The surface we are looking at belongs to aminoalkylphosphonic acid N-acetyltransferase from Actinomycetes. It is a helical stretch bearing histidines, arginines and a leucine, with loops on either side. A 78-residue minibinder covers it with its second and third helices and its tail.

Here is the target: MDTVSPTESESRQASQHSAGSSLRIVDLPAGDPRWPAALAVLQELRPHLTSELLNQVLTRGTPQGLRFTAVVDGEEVLAVAGWRVMDTTSVIRKIYVDDLVTTQAARSRGCGRLLLQHLADLARQWGITRIELDSGVQRHAAHRFYLRERFDIVSHHFGLNLD

And here is the starting binder: GDSIFIKALPILKKLVEADQKLDAAGPSPKIKAASIIVQTALEYLIEYILKNIDKVEDPKLKAELIKVSLILLDKPDN

Here is the predicted structure of the unmutated complex.
């Protein structure tokens, strides 16, 4: 489940101010000491995820361009985005968001919008004009958030299980 | 003109009503499946309306389209 309330973003690592709290956007490279807290947030979206599976994803995904970015409030991780820059023939270059999750307790604080605004700022710096993601067919609260954020519904995502 | 929006409004209202009835019916596999179908249809219709809302000429129709779309968009997240 994803939620949104929009606020402005900031550009500095230690900068603050939204709605009376000290929210910061930080990178989460492999080995960051905040990963145990970030894993707990990711598990709200990905209940199967263990620390061992996360380590596999970081080890294999980082050379492929996978990055993680979080919204933090002091020591607390409130939201996590997993994302990458992709070069594809359908959209020459895009930011693709694999994960976007806000912890239940922080869902009214605009963290999802802060993360999307941050990614849009990076895209502008890099000359990238497209952000894409997919969302499970049952995640209607997330779908409402993306519609409020002016996303278009542009494709159907098909999965095939190869057990 | 407004002809597609005039036709869309009663469809939007019927889908919102169906969604509300499914929410009230409680959880079962058939209700969950129907709810996914209805909410997905609403999401496509509302995306079209939001993309085109500035093209709606009749201000009463525009206000009603927005009002009904917000019923879905403002649903609680749990």
């Amino acid at each position: 489940m994803d939620t949104v309330s929009p606020t402005e973003s900031e550009s500095r690592q230690a900068s603050q101010h939204s709605a009376g709290s000290s929210l910061r956007i930080v990178d989460l490279p492999a080995g960051d000491p905040r990963w145990p807290a970030a894993l707990a947030v990711l598990q709200e979206l990905r209940p199967h995820l263990t620390s061992e599976l996360l380590n596999q994803v970081l080890t294999r995904g980082t050379p492929q361009g996978l990055r993680f970015t979080a919204v933090v409030d002091g020591e607390e991780v409130l939201a996590v985005a997993g994302w990458r820059v992709m070069d594809t023939t359908s959209v020459i270059r895009k930011i693709y968001v694999d994960d976007l999750v806000t912890t239940q307790a922080a869902r009214s604080r605009g963290c999802g919008r802060l993360l999307l605004q941050h990614l849009a700022d990076l895209a502008r710096q890099w000359g990238i004009t497209r952000i894409e993601l997919d969302s499970g067919v049952q995640r209607h609260a997330a779908h409402r958030f993306y519609l409020r954020e002016r996303f278009d519904i542009v494709s159907h995502h098909f999965g095939l299980n190869l057990d | 003109g407004d002809s597609i929006f005039i036709k869309a409004l009663p469809i939007l209202k019927k889908l919102v009503e169906a969604d509300q009835k499914l929410d009230a019916a409680g959880p079962s596999p058939k209700i969950k499946a129907a709810s996914i179908i209805v909410q997905t249809a609403l999401e496509y219709l509302i995306e079209y309306i939001l993309k085109n809302i500035d093209k709606v000429e009749d201000p009463k129709l525009k206000a009603e389209l927005i009002k009904v779309s917000l019923i879905l968009l403002d649903k609680p997240d749990n």

Every structure and binding outcome we discuss is a computational estimate, and none has been measured. Each mutant makes one substitution in the best design so far, the incumbent, and is compared with it.

## Mutant 1: position 43

As a result of E to G at binder position 43, predicted affinity toward the target is lost. The glutamate, on helix 2, hydrogen-bonds to the target's H140 and H143 and rests against H143 and L147. With glycine, the binder cannot be placed reliably, so we can only infer that those contacts, or the helix's stability, suffer. We keep the starting design.

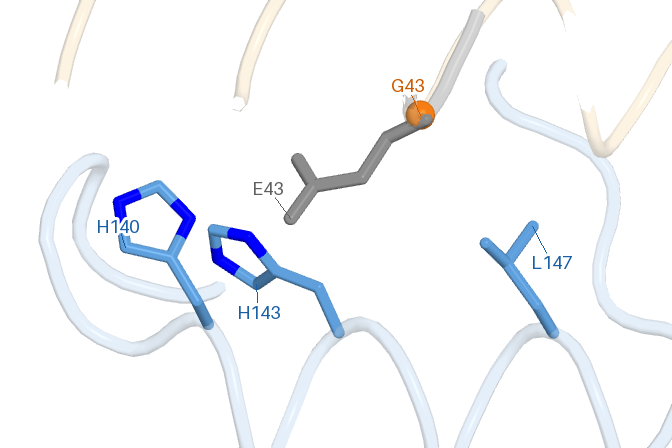
E to G at position 43, overlaid on the earlier pose, with the old side chain gray, the new residue orange, and target H140, H143 and L147 blue. Dashes in these pictures mark polar contacts in a single prediction; the text goes by what most predictions agree on, which may be fewer bonds.

## Mutant 2: position 47

For E to S at position 47, we compute tighter binding. The glutamate lies against the target's L147, D152 and I153, bringing its negative charge close to that of D152. Serine touches I153 and hydrogen-bonds to its backbone, while the binder's K51 settles against target D152. Relief of repulsion and the fit of a small hydroxyl group probably both help. This mutant becomes the incumbent.

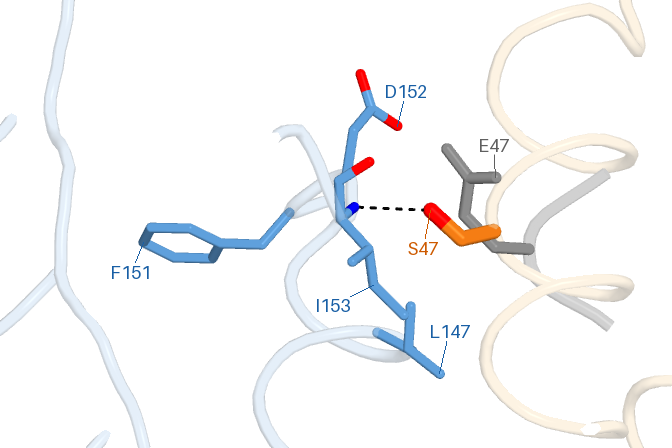
E to S at position 47, with target L147, F151, D152 and I153.

## Mutant 3: position 44

Carrying Y to W at position 44, the binder is essentially unchanged in predicted binding. Both rings lie against the target's I153 and H156, but only tyrosine hydrogen-bonds to H156. Perhaps broad aromatic contact matters more than that bond, or the larger ring makes up for it. Tyrosine stays.

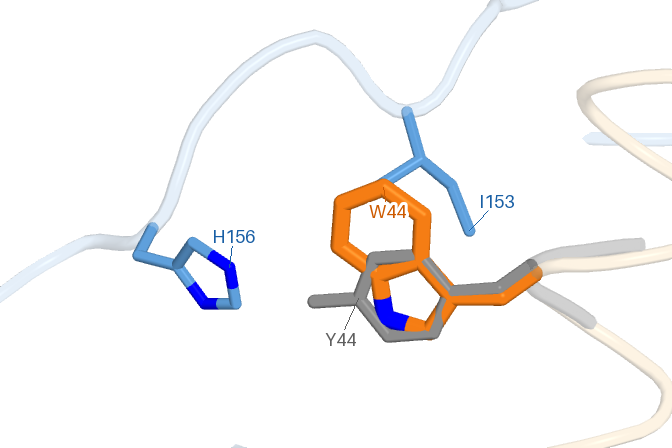
Y to W at position 44, beside target I153 and H156.

## Mutant 4: position 72

After L to Y at position 72, modelled binding is far better than the incumbent's. The leucine, on helix 3, only grazes the target's R144, whereas tyrosine packs against it. An aromatic ring is a good partner for arginine's flat, positively charged end, which may explain the gain. We carry this substitution forward.

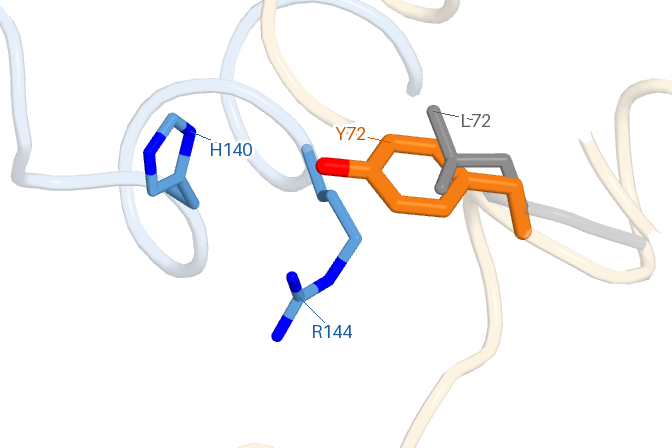
L to Y at position 72, with target H140 and R144.

## Mutant 5: position 72

As a result of Y to W at position 72, much predicted affinity is lost. Tryptophan still lies against the target's R144 and even adds a backbone hydrogen bond to it. But on helix 2, binder E43 leaves target L147, binder S47 loses its bond to target I153, and binder K51 parts from target D152. The bulkier ring seems to unsettle the wider interface, and we keep tyrosine.

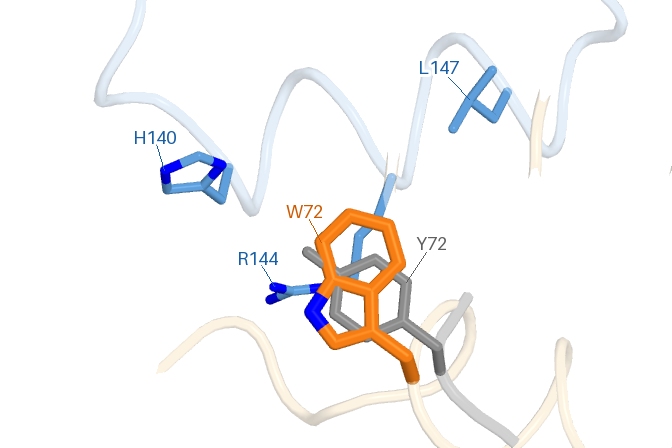
Y to W at position 72, near target H140, R144 and L147.

## Mutant 6: position 73

For Y72's neighbour in the binder, L to W at position 73, the computed result is much weaker binding. Leucine nestles among the target's R144, L147 and R148, with a backbone hydrogen bond to R148. The mutant yields no trustworthy bound arrangement to inspect, though tryptophan is plausibly too large for that space. The incumbent stands.

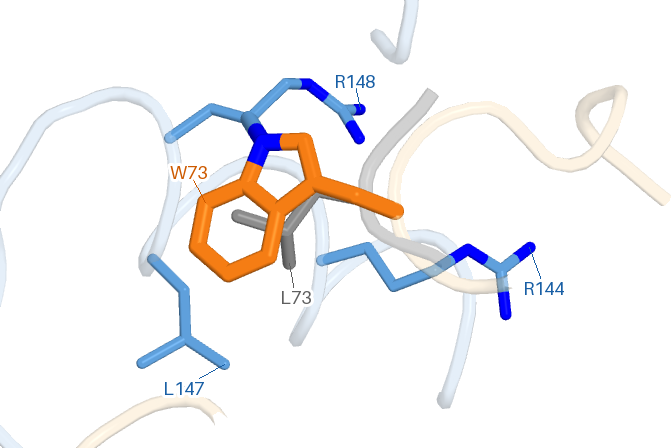
L to W at position 73, with target R144, L147 and R148.

## Mutant 7: position 63

Carrying A to D at position 63, the binder is expected to bind about as well as the incumbent. Neither residue makes lasting contact with the target from this part of helix 3, so the new charge presumably has little to act on. We retain alanine.

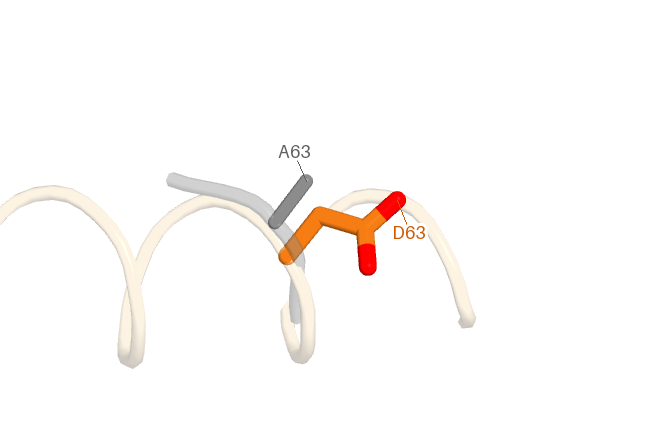
A to D at position 63, with no target residue close enough to draw.

## Mutant 8: position 47

After S to M at position 47, predicted binding is far worse than the incumbent's. Methionine touches the target's L147, D152 and I153, as glutamate did, and gives up serine's hydrogen bond to the I153 backbone. A new salt bridge from binder K51 to target D152 does not rescue it. Since methionine is neutral, removing charge looks insufficient here: the position seems to favor something small that can bond to the backbone. Serine stays.

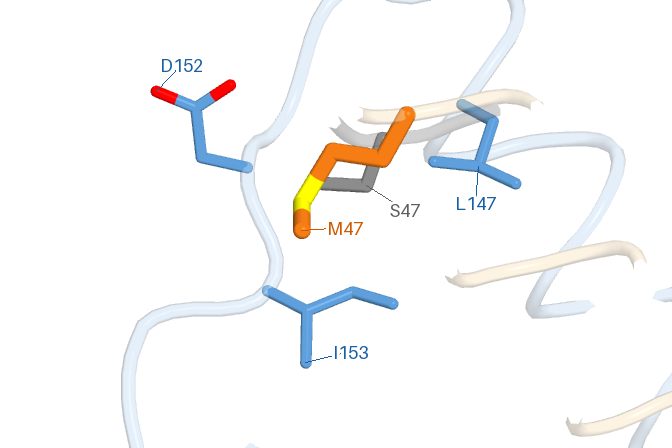
S to M at position 47, beside target L147, D152 and I153.

## Mutant 9: position 77

As a result of D to R at position 77, computed affinity falls sharply. The aspartate, in the binder's tail, touches the target's A141 and forms a salt bridge with R144. Arginine still touches A141, but loses the bridge and lies against target R107, positive beside positive. The charge reversal is the likely cause, and we keep aspartate.

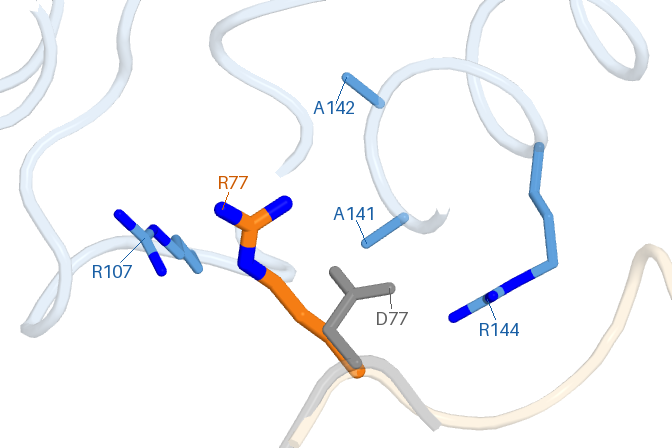
D to R at position 77, with target R107, A141, A142 and R144.

## Mutant 10: position 36

For I to F at position 36, the calculation gives tighter binding. Isoleucine, on helix 2, contacts only the target's Q138, while phenylalanine spreads across V137, Q138 and H140. Elsewhere, binder Y72 gains a hydrogen bond to target R144. The ring probably covers this edge of the site more fully and may adjust how the binder sits. This is our new incumbent.

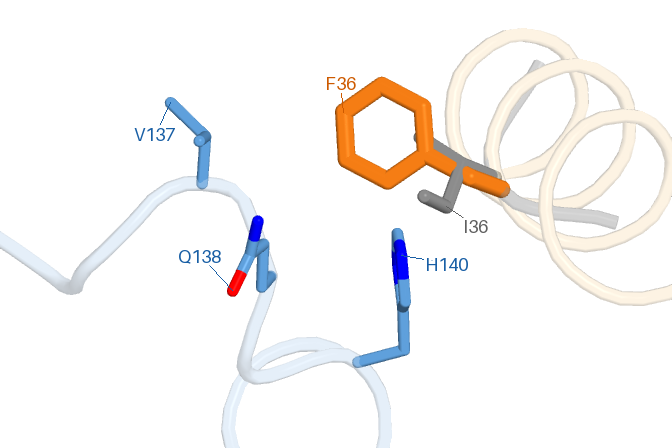
I to F at position 36, near target V137, Q138 and H140.

## Mutant 11: position 71

Carrying I to A at position 71, the binder is about level with the incumbent in modelled binding. Although this position adjoins the binder's Y72, neither isoleucine nor alanine consistently touches the target. Consecutive side chains on a helix point in different directions, which may explain the contrast. Isoleucine remains.

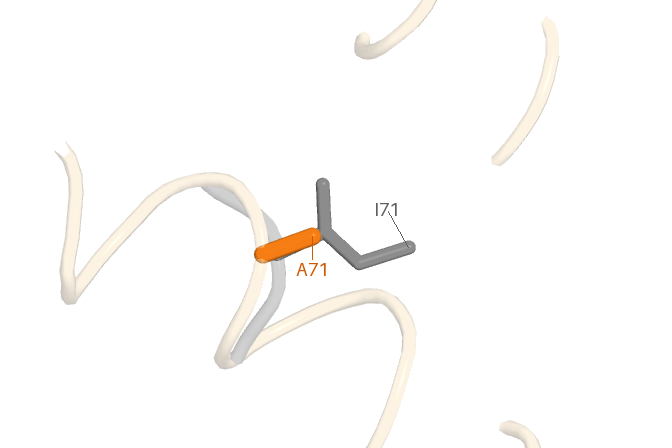
I to A at position 71, with no target residue near enough to show.

## Mutant 12: position 44

After Y to V at position 44, binding is predicted to be far worse than the incumbent's. Tyrosine rests on the target's I153 and hydrogen-bonds to H156, but valine scarcely reaches I153. The binder's Q39 and Y72 also lose their hydrogen bonds to target R144. A short, branched side chain apparently cannot span this gap, so we keep tyrosine.

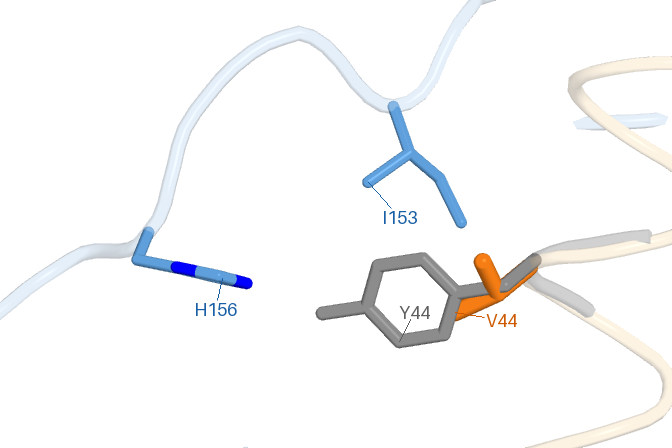
Y to V at position 44, with target I153 and H156.

## Mutant 13: position 72

As a result of Y to E at position 72, a great deal of predicted affinity is lost. You might expect glutamate to pair with the target's R144, yet it only brushes that residue, and tyrosine's packing and hydrogen bond are gone. Opposite charge appears to be a poor replacement for a ring that fits. The incumbent holds.

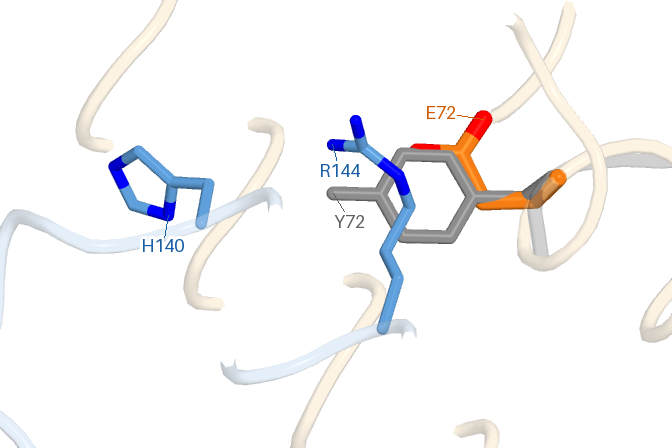
Y to E at position 72, beside target H140 and R144.

## Mutant 14: position 73

For L to D at position 73, we compute much weaker binding. The backbone hydrogen bond to the target's R148 survives, but the packing against R144, L147 and R148 disappears, as does binder Y72's bond to R144. Taken with the tryptophan result, this suggests a need for a hydrophobic side chain of moderate size. Leucine stays.

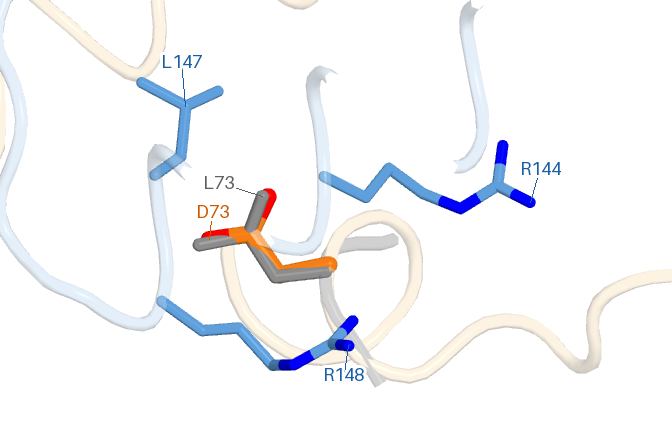
L to D at position 73, near target R144, L147 and R148.

## Mutant 15: position 44

Carrying Y to M at position 44, the binder is impaired in predicted binding. Methionine keeps contact with the target's I153 but loses the bond to H156. Binder E43 trades target L147 for I153 and loses its hydrogen bond to target H140, which now bonds to binder T40. The salt bridge from binder D77 to target R144 also breaks. A flexible chain seems only a partial stand-in for a ring, and we retain tyrosine.

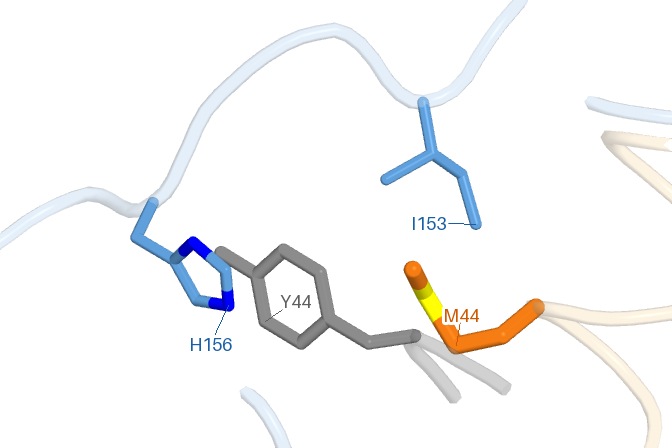
Y to M at position 44, with target I153 and H156.

## What this surface wants

The best design overall carries E to S at position 47, L to Y at position 72 and I to F at position 36. Its interface is modelled with confidence, and it is predicted to bind far better than the start.

Its sequence is: GDSIFIKALPILKKLVEADQKLDAAGPSPKIKAASFIVQTALEYLISYILKNIDKVEDPKLKAELIKVSLIYLDKPDN

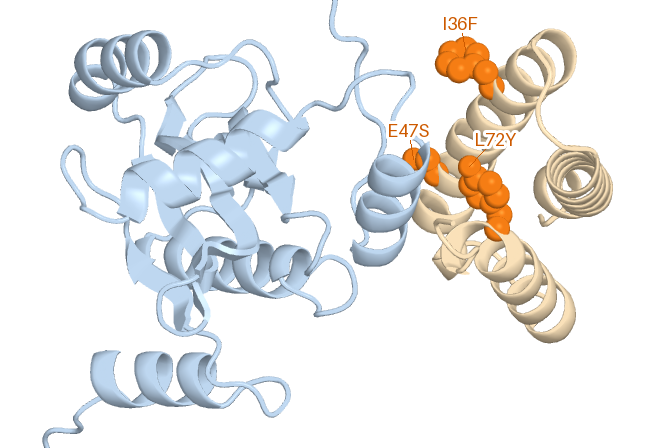
The whole final complex, with the target pale blue, the binder pale orange, and side chains that differ from the start as orange spheres.

On binder helix 2, the predictions favor phenylalanine at 36 over target V137, Q138 and H140, and glutamate at 43 facing target H140 and H143. They favor a large aromatic at 44 against target I153 and H156, and a small hydrogen-bonding residue at 47 beside the I153 backbone.

Around the target's R144, they favor tyrosine at binder position 72, a leucine-sized hydrophobe at 73 and a negative charge at 77. Binder Q39, K51 and K75 also touch the target but are untested, while the substitutions at 63 and 71 make little difference.

The same predictions argue against glycine at 43, smaller nonaromatic side chains at 44, long ones at 47 and a positive charge at 77. At 72 and 73, where fit appears to count for more than bulk or opposite charge, they favor avoiding both tryptophan and acidic residues.